# Tuning a minibinder against a bacterial cupin domain

The target is a bacterial cupin domain: MTVVRHADRRRTETPNAVMTTLASPTLGGSGHALWQVRMDPGAAGPEHRMTGEQLWTVVDGAATVEIEGDGPSELGPGDTVVLPAGRLRRIVADERAGLSALVTGPGDARAELSDGTDRGTPGWIA

The starting design is a 67-residue minibinder: GRPKTPAERRFEEAVSVAVALFMDGPLPAEEIRGLREHFRRDAPSPDPEAAAKFEAFLSRQLAEAER

Predicted complex (target, then binder):
């Protein structure tokens, strides 16, 4: 059994979001990654794919999910979206409330940008 | 939406590069200063609010790196 203490959580900040890793392969030795995402009002993530499925549960605020092959979907608190591996997606935080979400997926998943660039396993997942 | 101007495209592309750089964690102070100079000189945002938000982000990152 491994406990990841609140003080030992790993924080990663990009221009568009703050990710707080709660558990991952390098934080607690889990094959699953679990992290929090916070996005300021109106922030938009890049279009990208992941090699693994992700679950996103909205804790506070709202978001629009744009994913290849489906129309955009709006999410509010308590909603969970299942993001299939390999499909291009973008997350856009609500313009007024922003987004707070809990996210999980495989700890070895890799990100690929829309231009085909492989970014490896993001630091908040690894 | 309306077509983006060349200045808007340059700013958005530069922000995308910054996102990729921060994906693996914080950057050294010198790299953050380089990004700030690049945005000020070569890819300024035509939107003052977007410029201010990005400058604030880089300033927070620089303060953390120099701590």
């Amino acid at each position: 059994m491994t406990v990841v203490r609140h003080a030992d959580r790993r924080r990663t900040e990009t221009p568009n979001a703050v990710m707080t890793t709660l558990a991952s392969p390098t934080l607690g030795g889990s094959g699953h990654a679990l992290w929090q995402v916070r996005m300021d009002p109106g922030a938009a993530g890049p279009e990208h794919r992941m090699t693994g499925e992700q679950l996103w549960t909205v804790v506070d605020g709202a978001a629009t999910v744009e994913i290849e092959g489906d129309g955009p979907s709006e999410l509010g608190p308590g909603d969970t979206v299942v993001l299939p591996a390999g499909r291009l997606r973008r997350i856009v935080a609500d313009e007024r409330a922003g987004l707070s979400a809990l996210v999980t997926g495989p700890g070895d998943a890799r990100a690929e940008l829309s231009d085909g660039t492989d970014r490896g396993t993001p630091g908040w997942i690894a | 939406g309306r077509p983006k101007t060349p200045a808007e495209r340059r700013f958005e592309e530069a922000v995308s590069v910054a996102v990729a750089l921060f994906m693996d964690g914080p950057l050294p102070a010198e790299e953050i200063r380089g990004l700030r100079e690049h945005f000020r000189r070569d890819a300024p945002s035509p939107d003052p609010e977007a410029a201010a938000k990005f400058e604030a982000f880089l300033s927070r990152q620089l303060a953390e790196a120099e701590r």

The site combines strands and loops of the target, including the stretches from T12 to N16 and from R119 to W124. The binder's helix 1 reaches both stretches, while its helix 3 lies against the first.

Every structure here is computed, and every effect is a prediction drawn from those structures, with nothing measured. Each trial modifies the best design so far and is compared with it, and substitutions carry forward only when the variant ranks higher.

## The two contact helices

Trial 1. Problem: On binder helix 3, K53 grazes target P41 and Q61 hydrogen-bonds to target E13. Would K53E with Q61M help or hurt the interaction?

Solution: Hurt, by prediction, and the variant has no reliable pose. Methionine cannot replace glutamine's hydrogen bond, and the new glutamate may repel nearby target D40, but either substitution could be responsible.

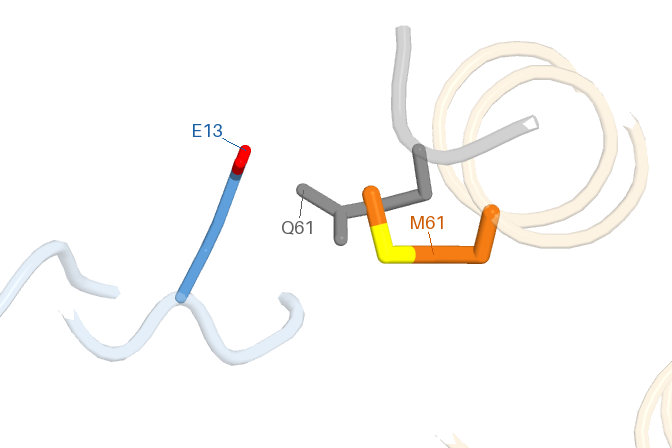
Q61M beside target E13, with the old side chain gray, the new one orange and the target blue, as in all close-ups. Each close-up shows one of several predicted models, with close polar atoms joined by dashes; the text follows the consensus of the predictions, so the two can differ.

Trial 2. Problem: M23, on binder helix 1, rests against target R119, P122 and W124 and shares a backbone hydrogen bond with target G123. Is M23R helpful, harmful or neutral?

Solution: Harmful, in the prediction, which no longer places the binder with confidence. A positive charge probably suits this largely nonpolar spot poorly, especially beside the target's own arginine.

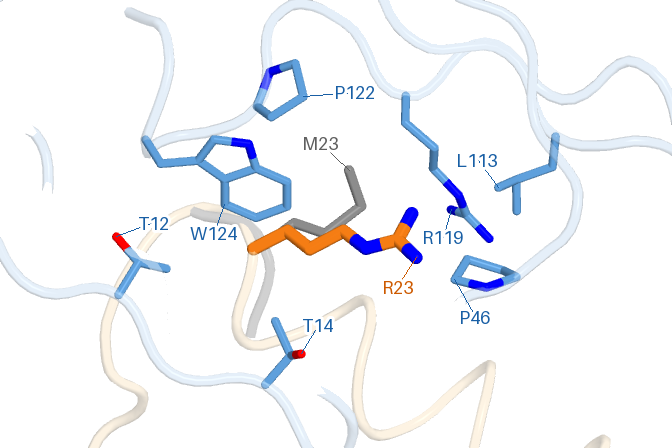
M23R laid onto the earlier design's pose, with target T12, T14, P46, L113, R119, P122 and W124.

Trial 3. Problem: A20, on binder helix 1, touches target R119. Does A20F strengthen binding?

Solution: Yes, predicted binding is stronger, and A20F carries forward. The ring keeps the contact with target R119 and also reaches P46, H48 and L113. It likely covers surface that alanine's methyl group leaves open.

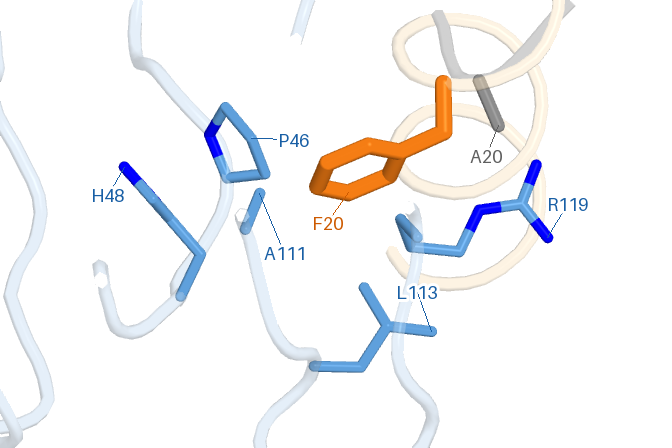
A20F among target P46, H48, A111, L113 and R119.

## The aromatic side chains and their surroundings

Trial 4. Problem: Binder F20 sits among target P46, H48, L113 and R119, while F22, also on helix 1, leans on target T14. Is F20Y with F22K worth synthesizing for tighter binding?

Solution: No, it is predicted to bind far worse, and its pose is uncertain. Burying either a hydroxyl or a charge could be costly, and this trial cannot separate the two.

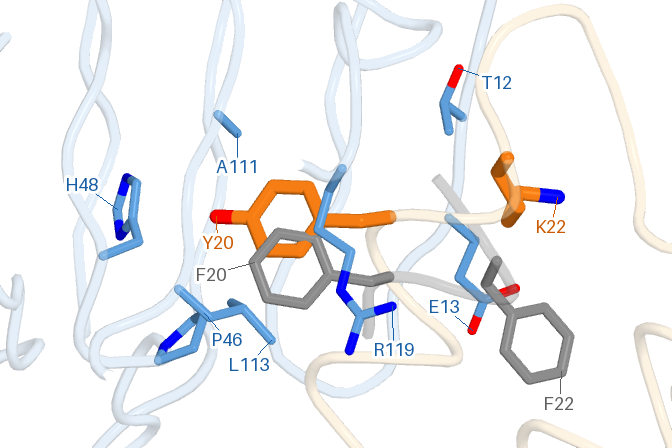
F20Y and F22K with target T12, E13, P46, H48, A111, L113 and R119.

Trial 5. Problem: Binder F22 meets target T14, and F57, on helix 3, covers target E13, T14 and P15. What is the likely effect of F22Y with F57Y?

Solution: A large loss in predicted binding, with no dependable pose. Each ring gains only a hydroxyl, which suggests that at least one of these positions has little room for an extra polar group.

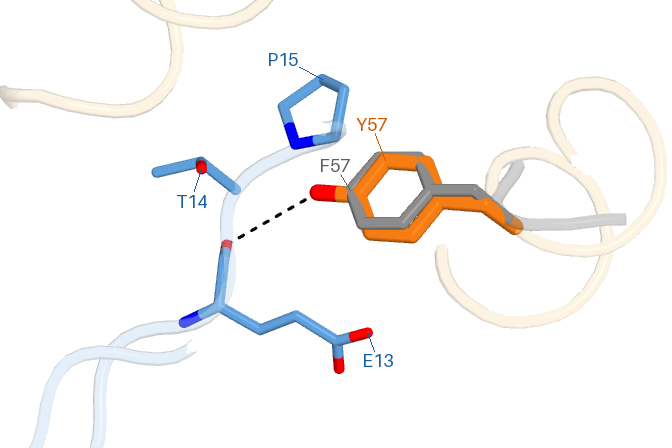
F57Y beside target E13, T14 and P15.

Trial 6. Problem: Binder K53 only brushes target P41. Could K53Y cost the binder some of its grip?

Solution: Yes, the modelled grip loosens. The tyrosine lies against target D40 and hydrogen-bonds to it, so the contacts do not explain the loss. An added contact need not improve a design.

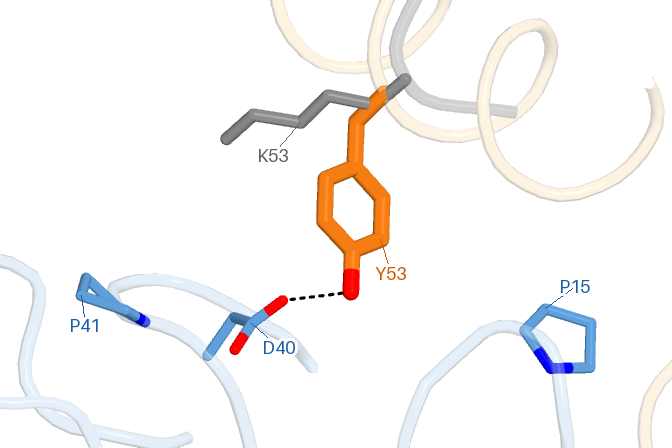
K53Y near target P15, D40 and P41.

Trial 7. Problem: Binder F22 lays its ring against target T14. Would F22N help or hurt?

Solution: It is predicted to hurt badly, leaving the binder's placement unresolved. As a lone substitution, it shows that position 22 matters in itself. Small, polar asparagine probably cannot supply the ring's nonpolar packing.

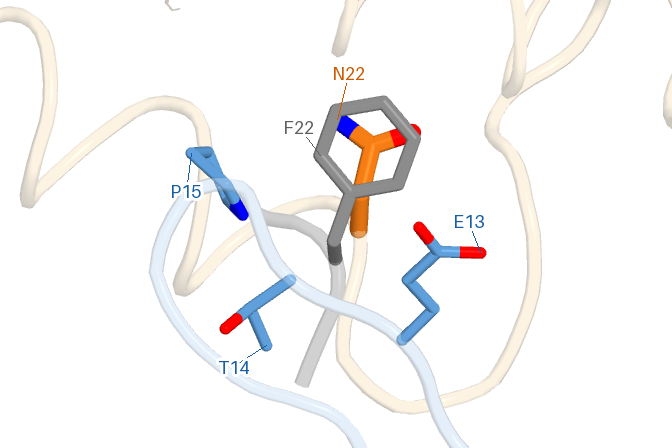
F22N laid onto the earlier design's pose, with target E13, T14 and P15.

## Along helix 1

Trial 8. Problem: D24, on binder helix 1, skims target T121, P122 and G123. How does D24P rate: helpful, harmful or neutral?

Solution: Neutral, as computed. The proline lightly touches target R119 and G123. Elsewhere, binder K53 gains packing and a salt bridge with target D40, while binder M23 loses its packing against target R119. These shifts may offset each other.

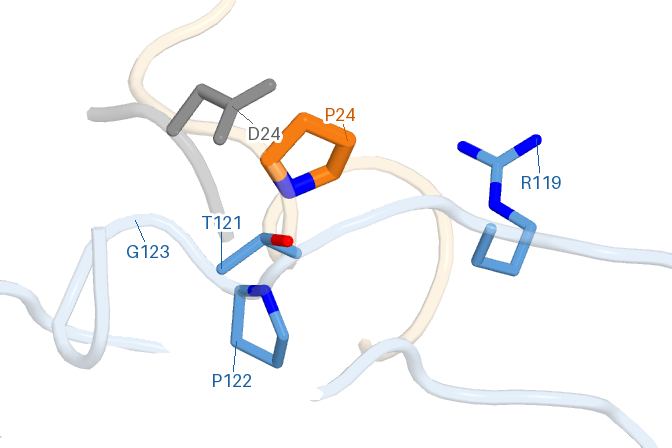
D24P beside target R119, T121, P122 and G123.

Trial 9. Problem: Binder L21 makes only glancing contact with target R119. Does L21W strengthen binding?

Solution: No, predicted binding stays about the same. Tryptophan hardly reaches that arginine either, so the added bulk probably points away from any useful target surface.

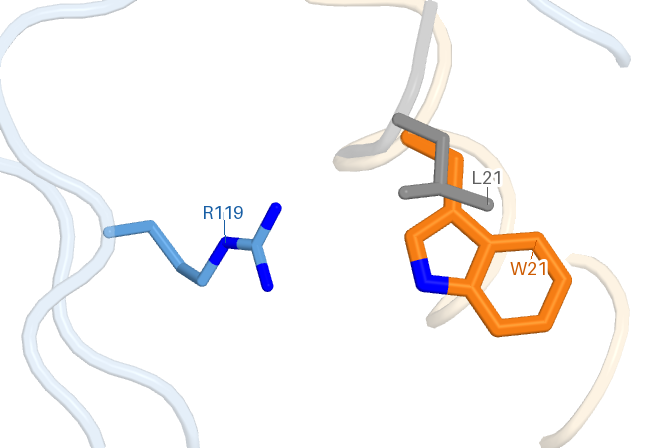
L21W near target R119.

Trial 10. Problem: In the best design so far, binder V19 nestles against target T14, P15 and P46. Is V19M worth making for tighter binding?

Solution: No, it is expected to bind worse. Methionine keeps those contacts and adds target W124, so lost contact is not the explanation. A long, flexible chain may cost more to hold in place than a compact, branched one.

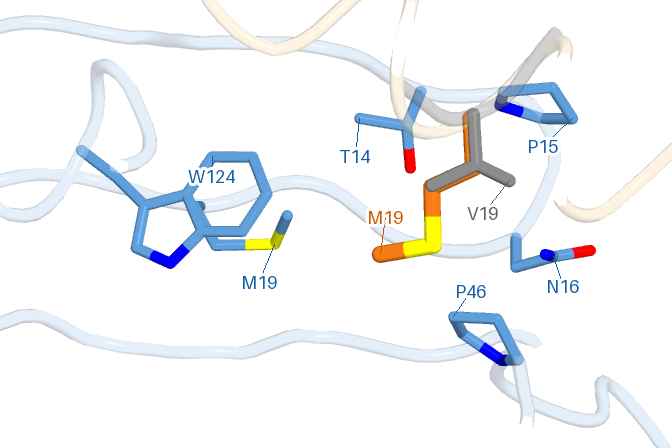
V19M among target T14, P15, N16, M19, P46 and W124.

Trial 11. Problem: S16, on binder helix 1, just reaches target P46, and binder F57 spans target E13, T14 and P15. What is the likely effect of S16F with F57Q?

Solution: A large predicted loss, with no trustworthy pose to inspect. Glutamine may give up the ring's packing on target P15, or the new phenylalanine may crowd the interface. Neither can be singled out.

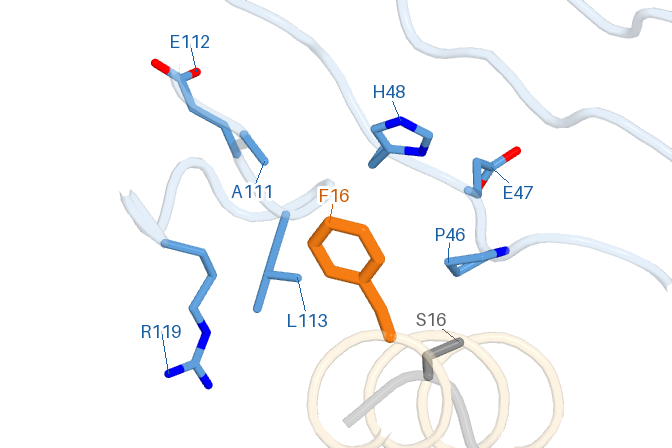
S16F with target P46, E47, H48, A111, E112, L113 and R119.

Trial 12. Problem: Binder D24 sits at the fringe of target T121, P122 and G123. Could D24W loosen the binder's grip?

Solution: Yes, the predicted grip weakens, and the pose becomes doubtful. Since proline is tolerated here, tryptophan's bulk is a likelier cause than the loss of aspartate.

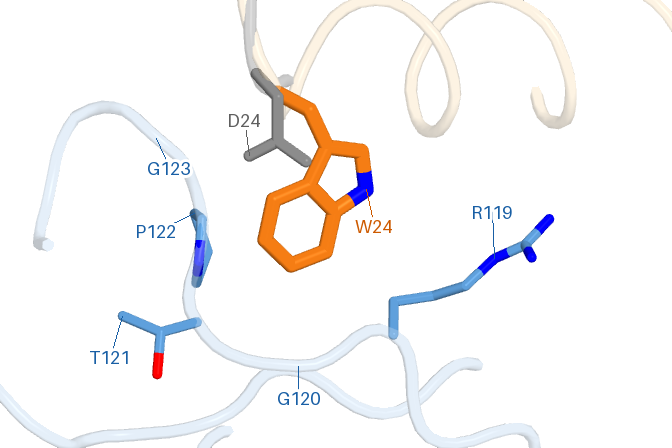
D24W beside target R119, G120, T121, P122 and G123.

Trial 13. Problem: V17, on binder helix 1, has no consistent contact with the target. Would V17E help or hurt?

Solution: Help, according to the prediction, so V17E joins A20F. The glutamate has no steady partner either, although binder K53 now rests on target D40. Attraction to target R119 is conceivable, but the contacts do not clearly explain the gain.

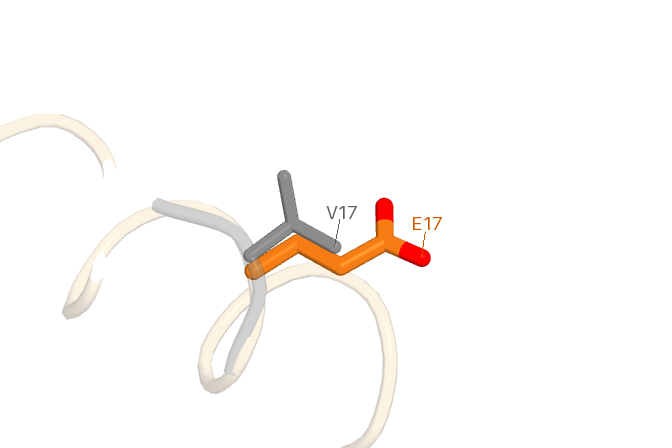
V17E, with no target residue close enough to be drawn.

## Facing the target's P15 and R119 loops

Trial 14. Problem: Binder D24 still only skirts target T121, P122 and G123. Is the charge reversal D24K helpful, harmful or neutral?

Solution: Neutral, by prediction, so aspartate stays. The lysine grazes target R119, binder V15 picks up target P15, and binder K53 leaves target D40. Charge alone seems to matter little at this position.

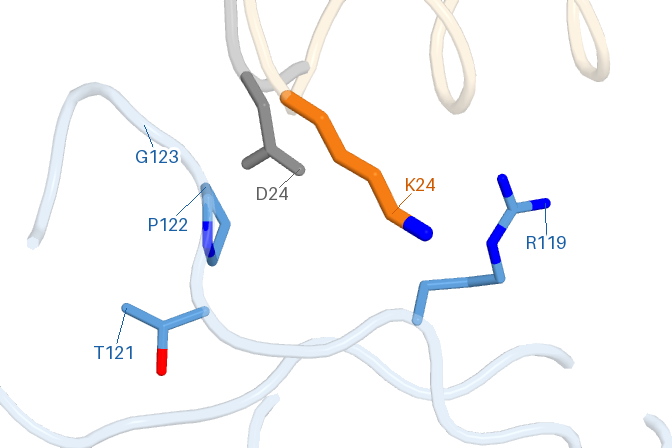
D24K near target R119, T121, P122 and G123.

Trial 15. Problem: Binder D24 brushes target T121, P122 and G123, and F54, on helix 3, presses on target P15. Does D24K with F54I strengthen binding?

Solution: Yes, modelled binding improves, and both substitutions carry forward. I54 keeps the contact with target P15, while K24 lightly touches target R119, G120, T121 and G123. Binder E17 now forms a salt bridge with target R119. Binder F20 gains packing on target H48 and loses a backbone hydrogen bond to target R119, and binder K53 leaves target D40.

Because D24K alone is neutral, the gain probably comes from F54I or from the pairing. A smaller side chain at position 54 may let the helices settle differently.

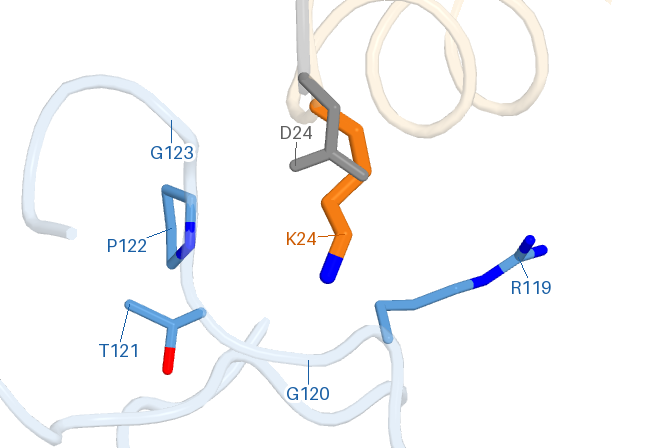
D24K beside target R119, G120, T121, P122 and G123.

Trial 16. Problem: Binder V19 contacts target T14, P15 and P46. Is V19I worth synthesizing for tighter binding?

Solution: Yes, it is predicted to bind better, and V19I is kept. Isoleucine holds the same contacts and adds target N16. Unlike methionine, it retains valine's branching next to the backbone, so it probably fills more space while preserving the fit.

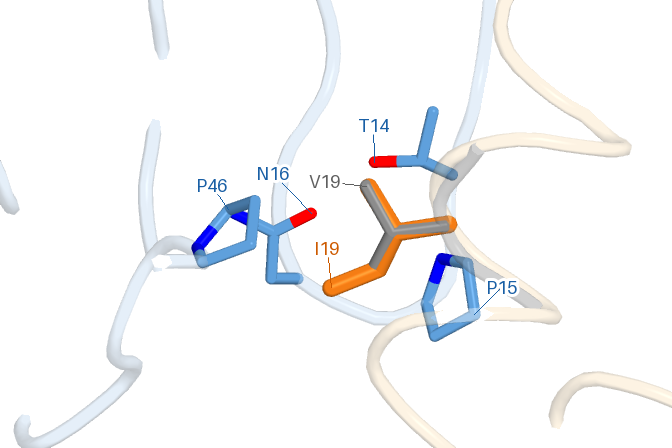
V19I among target T14, P15, N16 and P46.

Trial 17. Problem: Binder F20 lies against target P46, H48, L113 and R119. Binder M23 meets target R119, P122 and W124, with a backbone hydrogen bond to G123. What is the likely effect of F20T with M23N?

Solution: A large drop in predicted binding. T20 touches only target R119, adding a hydrogen bond to it, and N23 retains just target W124 and the backbone bond. Binder I19 also loses target T14. The new polar bond apparently cannot repay the lost packing, though each substitution's share is unknown.

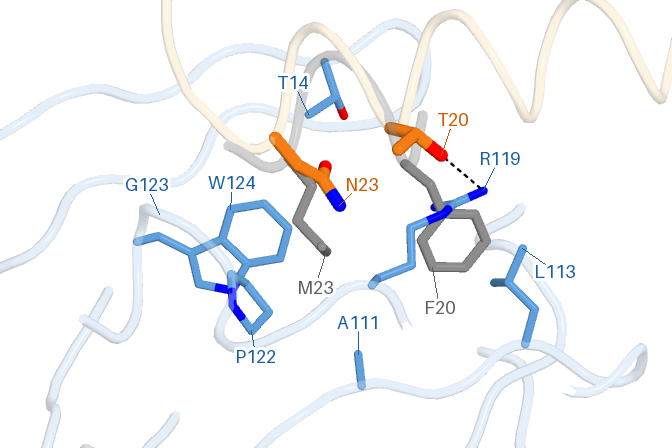
M23N and F20T with target T14, A111, L113, R119, P122, G123 and W124.

Trial 18. Problem: In the best design so far, binder K24 hydrogen-bonds to the backbone of target T121. Could K24Y cost some grip?

Solution: Yes, the computed grip loosens. Tyrosine rests on target T121 and hydrogen-bonds to the backbone of target R119 instead. Together with the tryptophan result, this suggests that large aromatic rings fit poorly beside this loop.

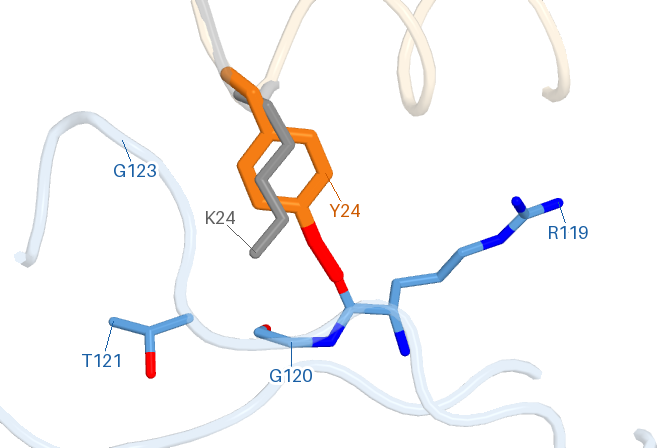
K24Y beside target R119, G120, T121 and G123.

Trial 19. Problem: Binder I19 touches target T14, P15, N16 and P46, and binder F57 covers target E13, T14 and P15. Would I19M with F57Y help or hurt?

Solution: Hurt, by a wide predicted margin. The methionine loses target T14, while the tyrosine keeps the ring's contacts and adds a hydrogen bond to the backbone of target E13. Both new residues appear in earlier losing variants, so both may contribute, but F57Y is never tested alone.

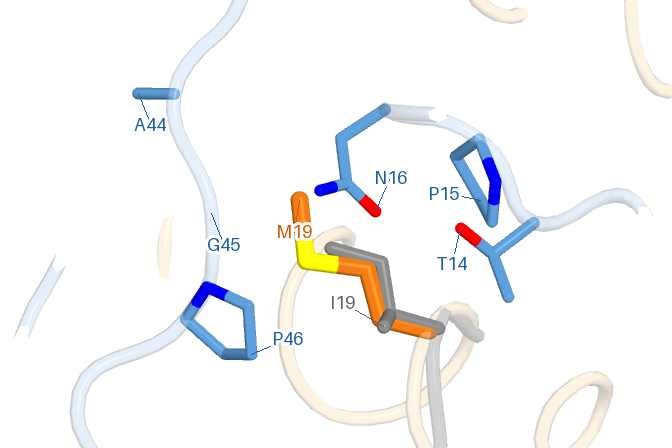
I19M among target T14, P15, N16, A44, G45 and P46.

## The whole interface

The overall best design comes from trial 16 and combines V17E, V19I, A20F, D24K and F54I. It ranks far above the starting design, and its interface is predicted with confidence.

Its sequence is: GRPKTPAERRFEEAVSEAIFLFMKGPLPAEEIRGLREHFRRDAPSPDPEAAAKIEAFLSRQLAEAER

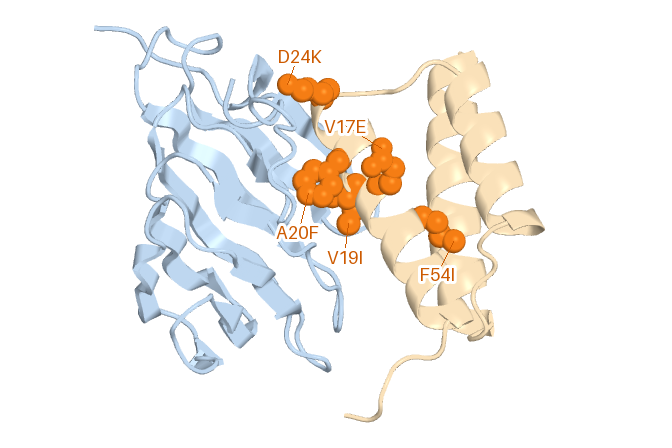
The final complex, with the target pale blue, the binder pale orange and the side chains that differ from the start as orange spheres.

## What this target wants from a binder

The predictions favor a closely fitted nonpolar face on binder helix 1. Position 19 does best with branched isoleucine against target T14, P15, N16 and P46, and position 20 with phenylalanine reaching target P46, H48, L113 and R119. They also favor keeping binder F22 on target T14, and binder M23 against target R119, P122 and W124, with its backbone bonded to G123.

On helix 3, the favored design sets I54 and F57 against target P15, while R60 forms a salt bridge and Q61 a hydrogen bond with target E13. The evidence here is less direct, because positions 54, 57 and 61 change only in pairs and R60 never changes.

At the rim, that design pairs binder E17 with target R119 and binder K24 with the backbone of target T121, although position 24 also tolerates aspartate and proline.

The predictions disfavor polar or charged replacements in the binder's nonpolar face, methionine at position 19, large aromatic rings at 24 and tyrosine at 53. Several variants gain a hydrogen bond and still rank lower, so the modelled preference is for well-shaped nonpolar packing at the center, with charged partners around its edge.